The binder covers a patch of loops and helix on the U-box domain of rice U-box domain-containing protein 12. The surface mixes hydrophobic side chains with charged groups and exposed backbone.

Target sequence: IIPDEFRCPISLELMQDPVIVSSGQTYERSCIQKWLDSGHKTCPKTQQPLSHTSLTPNFVLKSLISQWCEANGIE

Starting nanobody: QVQLVETGGGLVQPGGSLRLSCTASGFTISRYAMNWVRQAPGKGLEWLSGIEALRGGIYYADSVKGRFTISRDNAKNTLYLQMNSLQPDDTAVYFCAKNPHGLLDPHKRLKDIDYWGQGTQVTVSS

This is the structural model for those sequences.
């Protein structure tokens, strides 16, 4: 069972490169980038406008996901 | 440059029907898998239906199977979604979306999308 917090709200898959958007939500980089590149400036999960489109790596979450994967034998 | 423009949204009464159109430019629609995705107020993205390239398959989410029909007109480079028996919980913004290839992977419905249309609002209300 993959924790919901480790899954991208767009892909619904375990994140490998989690990034934070200005709404505070975290996404898989490639998924949210394609959303933004299509001209959207909203947070898909909250539907609220984003104040900026810069993506910030979520290293804490990436570390937590890596630890969870190691504990559960997932590559 | 890829562009997808959805039209045909609007206000419709419960039980009614509506046909959405998605006109593509910058690529040939028949060479790629195409998708319809919706987002209801306060909800996440919901994949609804997809059509594979050329003579490939057509697939539907269980929530719309039997009520919605995806099709395309290659001469007009346009994707369609015929929506019948609409109910209030079908109220959403409906997006047309493109995959970078001709196949639909059931495990990567939303992940495979490489371009999203602007969306068109559908409101089902009495």
């Amino acid at each position: 069972i993959i924790p919901d917090e480790f899954r991208c709200p767009i892909s619904l898959e375990l994140m490998q490169d989690p990034v934070i958007v200005s709404s505070g939500q975290t996404y898989e980089r490639s998924c949210i980038q394609k959303w933004l590149d299509s001209g959207h400036k909203t947070c898909p999960k909250t539907q609220q406008p984003l104040s900026h489109t810069s993506l910030t790596p979520n290293f804490v979450l990436k570390s937590l996901i890596s630890q969870w994967c190691e504990a559960n034998g997932i590559e | 440059q890829v562009q997808l423009v959805e039209t045909g949204g609007g206000l419709v009464q419960p039980g009614g029907s509506l046909r959405l159109s998605c006109t593509a430019s910058g690529f040939t629609i028949s060479r790629y898998a195409m998708n319809w995705v919706r987002q209801a107020p306060g909800k996440g993205l919901e994949w609804l239906s997809g059509i594979e390239a050329l003579r490939g398959g057509i697939y539907y989410a269980d929530s719309v199977k039997g009520r919605f029909t995806i099709s395309r007109d290659n001469a007009k480079n346009t994707l369609y979604l015929q929506m019948n028996s609409l109910q209030p919980d079908d109220t959403a913004v409906y997006f047309c979306a493109k995959n970078p290839h001709g196949l639909l992977d059931p495990h990567k419905r939303l992940k495979d999308i490489d371009y999203w249309g602007q969306g068109t609002q559908v409101t089902v209300s009495s």

All structures and binding effects here are model predictions, and experiments might show otherwise. Numbering is sequential along each chain, not an antibody scheme.

Initially, the binder's framework meets target Ile10, Trp35, Ser38, His40, Pro44 and Gln47, while its third complementarity-determining loop, CDR3, rests against target Ile10, Ser11 and Ser38. Each design is built on, and compared with, the best so far, called the template.

The first design changes leucine 54 and arginine 55 to phenylalanine in CDR2, and asparagine 99 to aspartate in CDR3. None of the original residues steadily touches the target. In this binder, the edits are predicted to reduce binding, and they are dropped. No reliable bound arrangement emerges, so contacts cannot explain the loss.

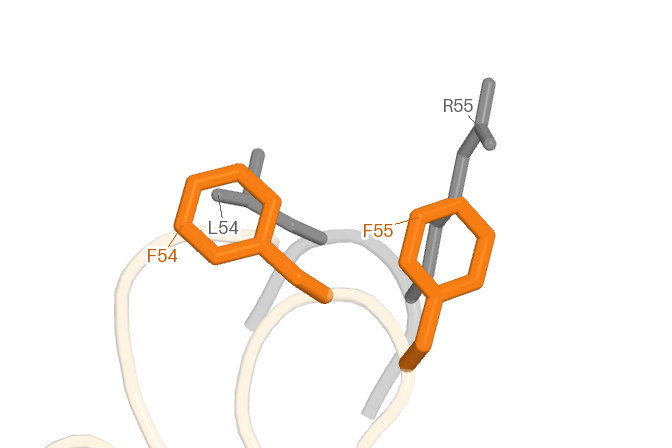
Binder Leu54 and Arg55 become phenylalanines, with old side chains gray, new ones orange and target residues, when near enough to draw, blue. Dashes in these pictures mark polar contacts in a single prediction; the description keeps to bonds found in a majority of the models.

The next design changes histidine 107 to arginine, lysine 108 to arginine and leucine 110 to methionine, all in CDR3. His107 grazes target Glu13, Lys108 has no steady partner, and Leu110 lies against target Ile10. One would expect this variant to bind slightly more tightly, and it becomes the template. Arg107 makes no lasting contact, Arg108 brushes target Ser11, and Met110 reaches both Ile10 and Leu12 of the target. Binder Arg109 and Lys111 also gain contacts, with target Leu12 and Glu13 respectively. Flexible methionine may suit this hydrophobic pair, though the edits share the credit here.

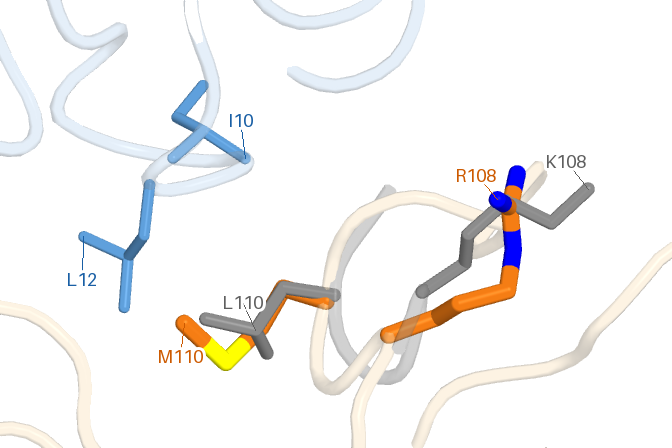
Leucine 110 to methionine and lysine 108 to arginine, with target Ile10 and Leu12.

Now consider lysine 111 to arginine. This CDR3 lysine touches target Ser11 and forms a salt bridge with Glu13. Should the binder carry the edit, its predicted affinity will rise slightly, so Arg111 joins the template. The contacts stay the same, although arginine's broader charged group may pair more readily with the carboxylate.

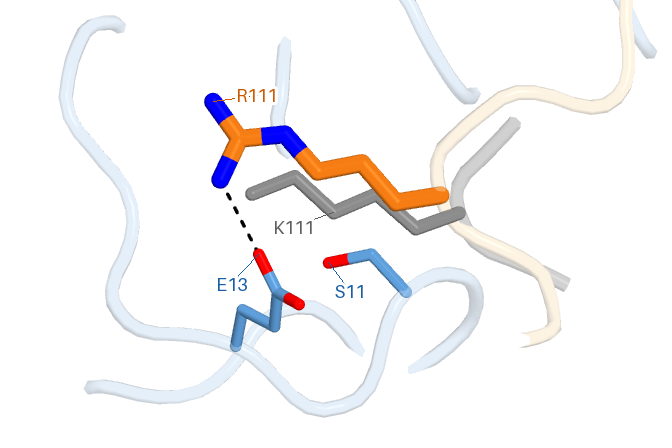
Lysine 111 to arginine, beside target Ser11 and Glu13.

Leucine 104 to isoleucine alters a CDR3 residue with no steady target contact. The edit does not appreciably alter modelled binding and is set aside. Ile104 is equally uninvolved. Binder Leu45 loses target Ile10 and binder Arg111 loses its salt bridge, apparently at little cost.

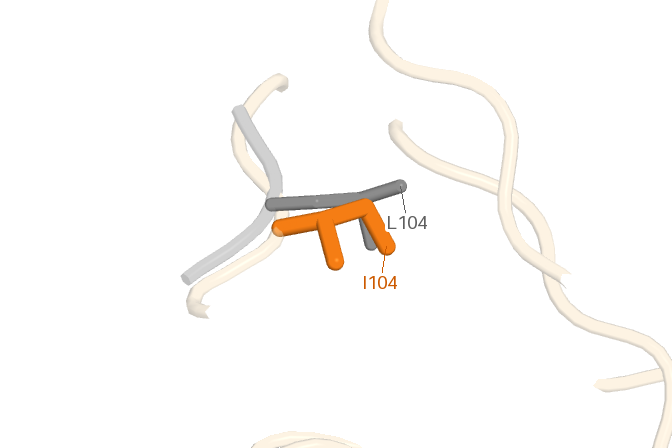
Leucine 104 to isoleucine, with no target residue in range.

Leucine 54 to phenylalanine now comes alone, at a CDR2 site outside the interface. One would expect this variant to bind about as tightly as the template, which stays. Phe54 finds no partner. Elsewhere, binder Tyr115 gains a hydrogen bond to target Ser38, while binder Lys43 and Arg111 lose contacts with target Gln47 and Ser11. This edit alone probably does not explain the first design's loss.

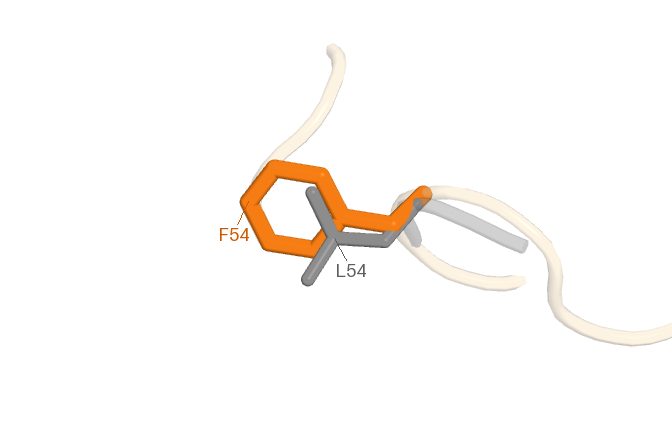
Leucine 54 to phenylalanine, with no target residue nearby.

Another design changes arginine 107 to lysine and arginines 108 and 111 to histidine. In the template, Arg107 and Arg108 skim target Glu13, while Arg111 bridges to it and touches Ser11. Should the binder carry these edits, its computed affinity will hold roughly steady, so they are not kept. Lys107 still skims Glu13, and His111 keeps both neighbours without the salt bridge. His108 now hydrogen-bonds to Glu13, which may compensate, although binder Tyr115 slips off target Ser38.

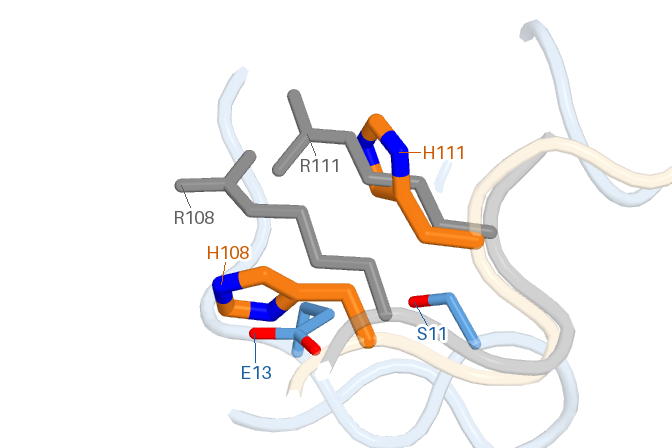
Arginines 108 and 111 to histidine, near target Ser11 and Glu13.

Aspartate 114 to glutamate lengthens a CDR3 side chain that rests on Lys34 in the target's helix. Predicted binding barely changes, and Asp114 stays. Glu114 only brushes target Lys34 and Ser38, suggesting that a snug fit matters little here when the charge is preserved.

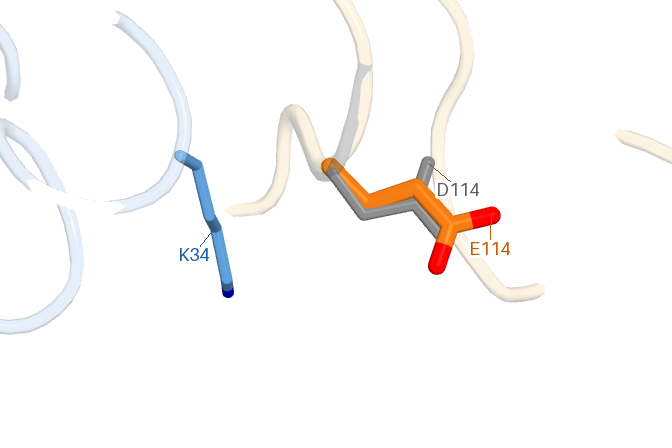
Aspartate 114 to glutamate, beside target Lys34.

Next come leucine 54 to aspartate, proline 100 to aspartate in CDR3, and methionine 110 to leucine. Only Met110 has a steady partner, target Leu12. One would expect about the same affinity, and the template stands. Neither aspartate engages the target, Leu110 turns to target Ile10, and binder Arg111 loses its Ser11 contact and salt bridge. A neutral total can conceal opposing effects.

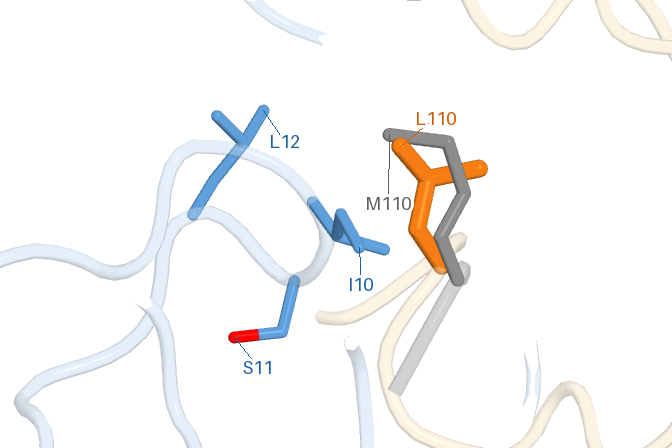
Methionine 110 to leucine, with target Ile10, Ser11 and Leu12.

Methionine 110 to valine, arginine 111 to histidine and tyrosine 115 to histidine form another CDR3 design. On the target, Met110 meets Leu12, Arg111 meets Ser11 and Glu13, and Tyr115 meets Ser38. Should the binder carry these edits, its predicted affinity will fall sharply, so they are discarded. The complex cannot be placed with confidence. Since His111 was tolerated earlier, the smaller residues at 110 and 115 are suspects, though His111 then had His108 beside it.

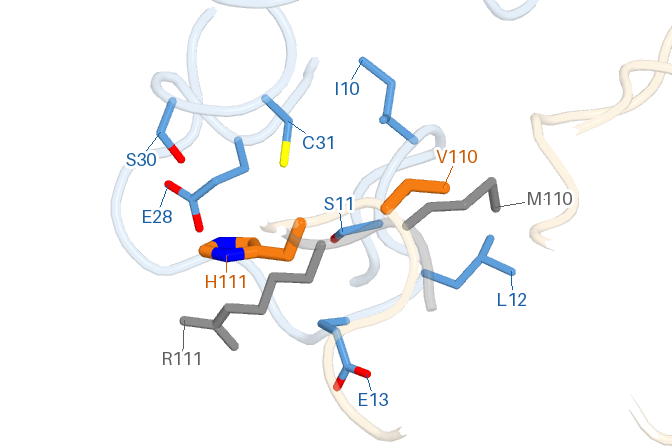
Arginine 111 to histidine and methionine 110 to valine, with target residues including Ile10, Leu12 and Glu13.

The following design changes arginine 108 to histidine, isoleucine 113 to tyrosine and tyrosine 115 to threonine. Arg108 and Ile113, both in CDR3, lightly touch target Glu13 and Lys34 respectively, and Tyr115 lies on target Ser38. In this binder, the edits greatly reduce modelled binding and are dropped. With no dependable structure, one can only infer that added bulk at 113 or the missing ring at 115 disturbs the loop.

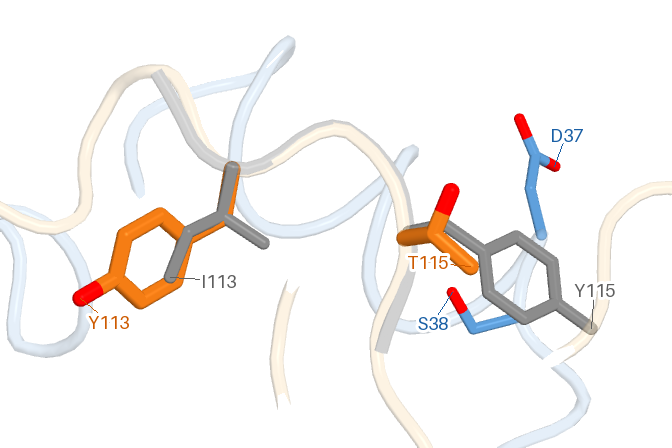
Tyrosine 115 to threonine and isoleucine 113 to tyrosine, near target Asp37 and Ser38.

Isoleucine 29 to phenylalanine, in CDR1, is combined with asparagine 99 to aspartate and methionine 110 to leucine. Of these, only Met110 holds the target, at Leu12. One would expect binding about as tight as the template's, and the edits are left behind. Phe29 and Asp99 make no steady contact, Leu110 again settles on target Ile10, and binder Arg111 leaves target Ser11.

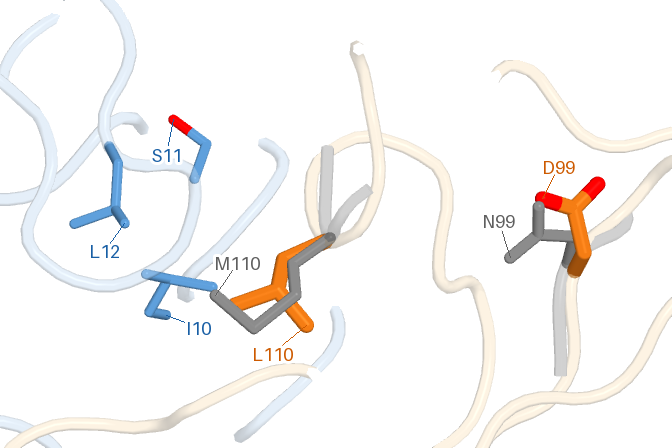
Methionine 110 to leucine and asparagine 99 to aspartate, with target Ile10, Ser11 and Leu12.

Arginine 108 to lysine, methionine 110 to leucine and isoleucine 113 to phenylalanine replace residues that respectively graze target Glu13, rest on Leu12 and graze Lys34. Should the binder carry them, its computed affinity will fall steeply, so the template remains. No trustworthy complex results. An aromatic residue at 113 again accompanies a large loss, hinting at crowding.

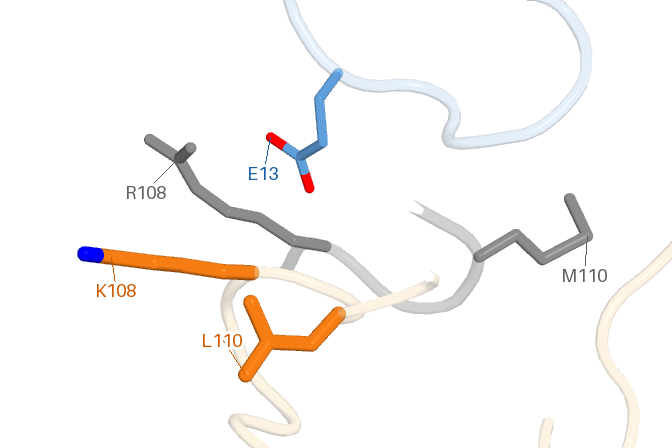
Arginine 108 to lysine and methionine 110 to leucine, with target Glu13 and the old binder overlaid on the new pose.

Methionine 110 to tryptophan changes only the residue touching target Leu12. In this binder, the edit strongly reduces predicted binding and is rejected. Trp110 finds no steady partner, binder Arg111 abandons target Glu13 for Leu12, and binder Tyr115 leaves target Ser38. The rigid indole probably cannot fit where methionine does, displacing the loop.

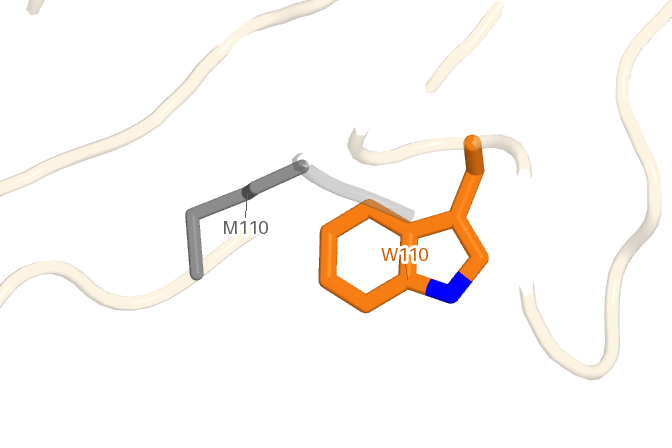
Methionine 110 to tryptophan, with the old binder overlaid on the new pose and no target residue in range.

Isoleucine 113 to tyrosine, aspartate 114 to asparagine and tyrosine 115 to serine alter the stretch facing the target's helix. Ile113 brushes target Lys34, Asp114 rests against it, and Tyr115 meets target Ser38. One would expect far weaker binding, and the edits are not kept. The bound arrangement is uncertain, but the result again casts suspicion on 113 and 115 without separating them.

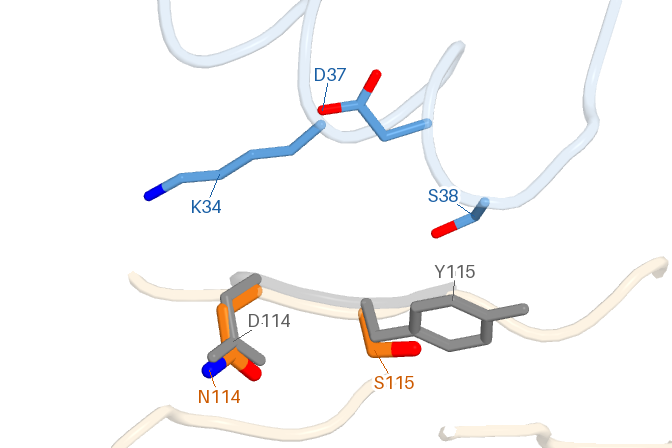
Aspartate 114 to asparagine and tyrosine 115 to serine, near target Lys34, Asp37 and Ser38.

Methionine 110 to leucine now stands alone, replacing the partner of target Leu12. Should the binder carry it, its modelled affinity will fall, so methionine stays. Leu110 contacts target Ile10, binder Arg111 gains a salt bridge with target Glu28, and binder Gln118 loses its hydrogen bond to the target's Ser38 backbone. Branched leucine may seat the loop less well, a cost that companion edits perhaps offset in the earlier neutral designs.

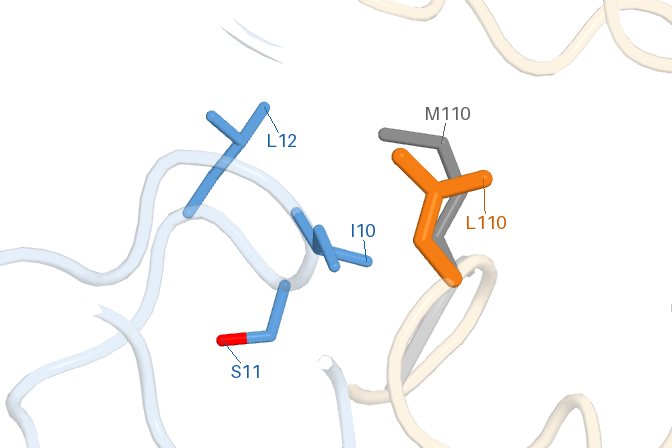
Methionine 110 to leucine, beside target Ile10, Ser11 and Leu12.

Isoleucine 29 to phenylalanine, leucine 54 to glutamate and proline 100 to aspartate alter a residue in each CDR, none steadily touching the target. In this binder, the edits boost predicted binding and enter the template. The new residues also lack steady partners, and binder Leu45 loses target Ile10, so contacts do not explain the gain. Loop shape or overall charge may contribute, but no single edit can be credited.

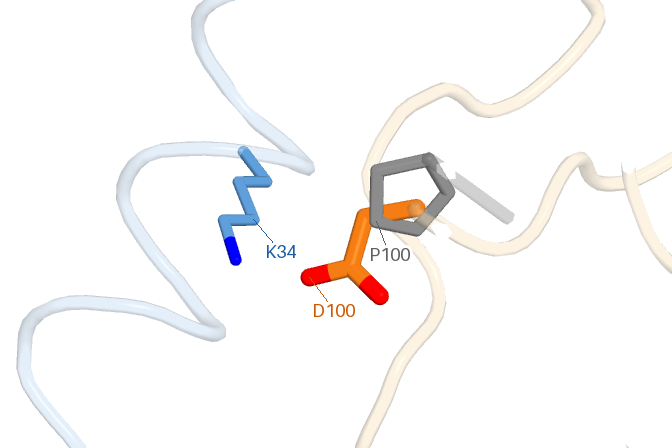
Proline 100 to aspartate, with target Lys34.

This design is the overall best, carrying Phe29, Glu54, Asp100, Arg107, Arg108, Met110 and Arg111. It is predicted to bind far better than the start, with moderate confidence in its interface.

Final sequence: QVQLVETGGGLVQPGGSLRLSCTASGFTFSRYAMNWVRQAPGKGLEWLSGIEAERGGIYYADSVKGRFTISRDNAKNTLYLQMNSLQPDDTAVYFCAKNDHGLLDPRRRMRDIDYWGQGTQVTVSS

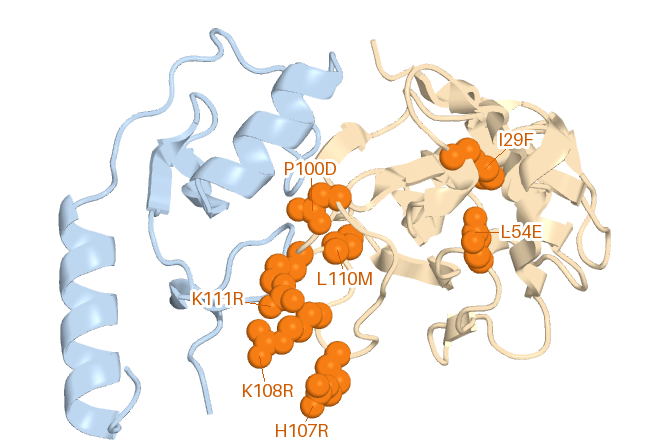
The final complex, with the target pale blue, the binder pale orange and side chains that differ from the start as orange spheres.

The predictions favor a binder that grips this target with both framework and CDR3. In the framework, which was never varied, Leu45, Phe95 and Trp116 gather around target Trp35, while Gln39, Ala40, Lys43, Trp116, Gly117 and Gln118 hydrogen-bond across target Ser38, His40, Pro44 and Gln47. In CDR3, they favor flexible, hydrophobic methionine at 110 for target Ile10 and Leu12, and positive or hydrogen-bonding side chains at 108 and 111 for target Glu13. Either acidic residue serves at 114, near target Lys34, and Phe29, Glu54 and Asp100 help as a set. The predictions argue against leucine and especially tryptophan at 110. Less certainly, since neither was tested alone, they also warn against an aromatic residue at 113 or giving up Tyr115.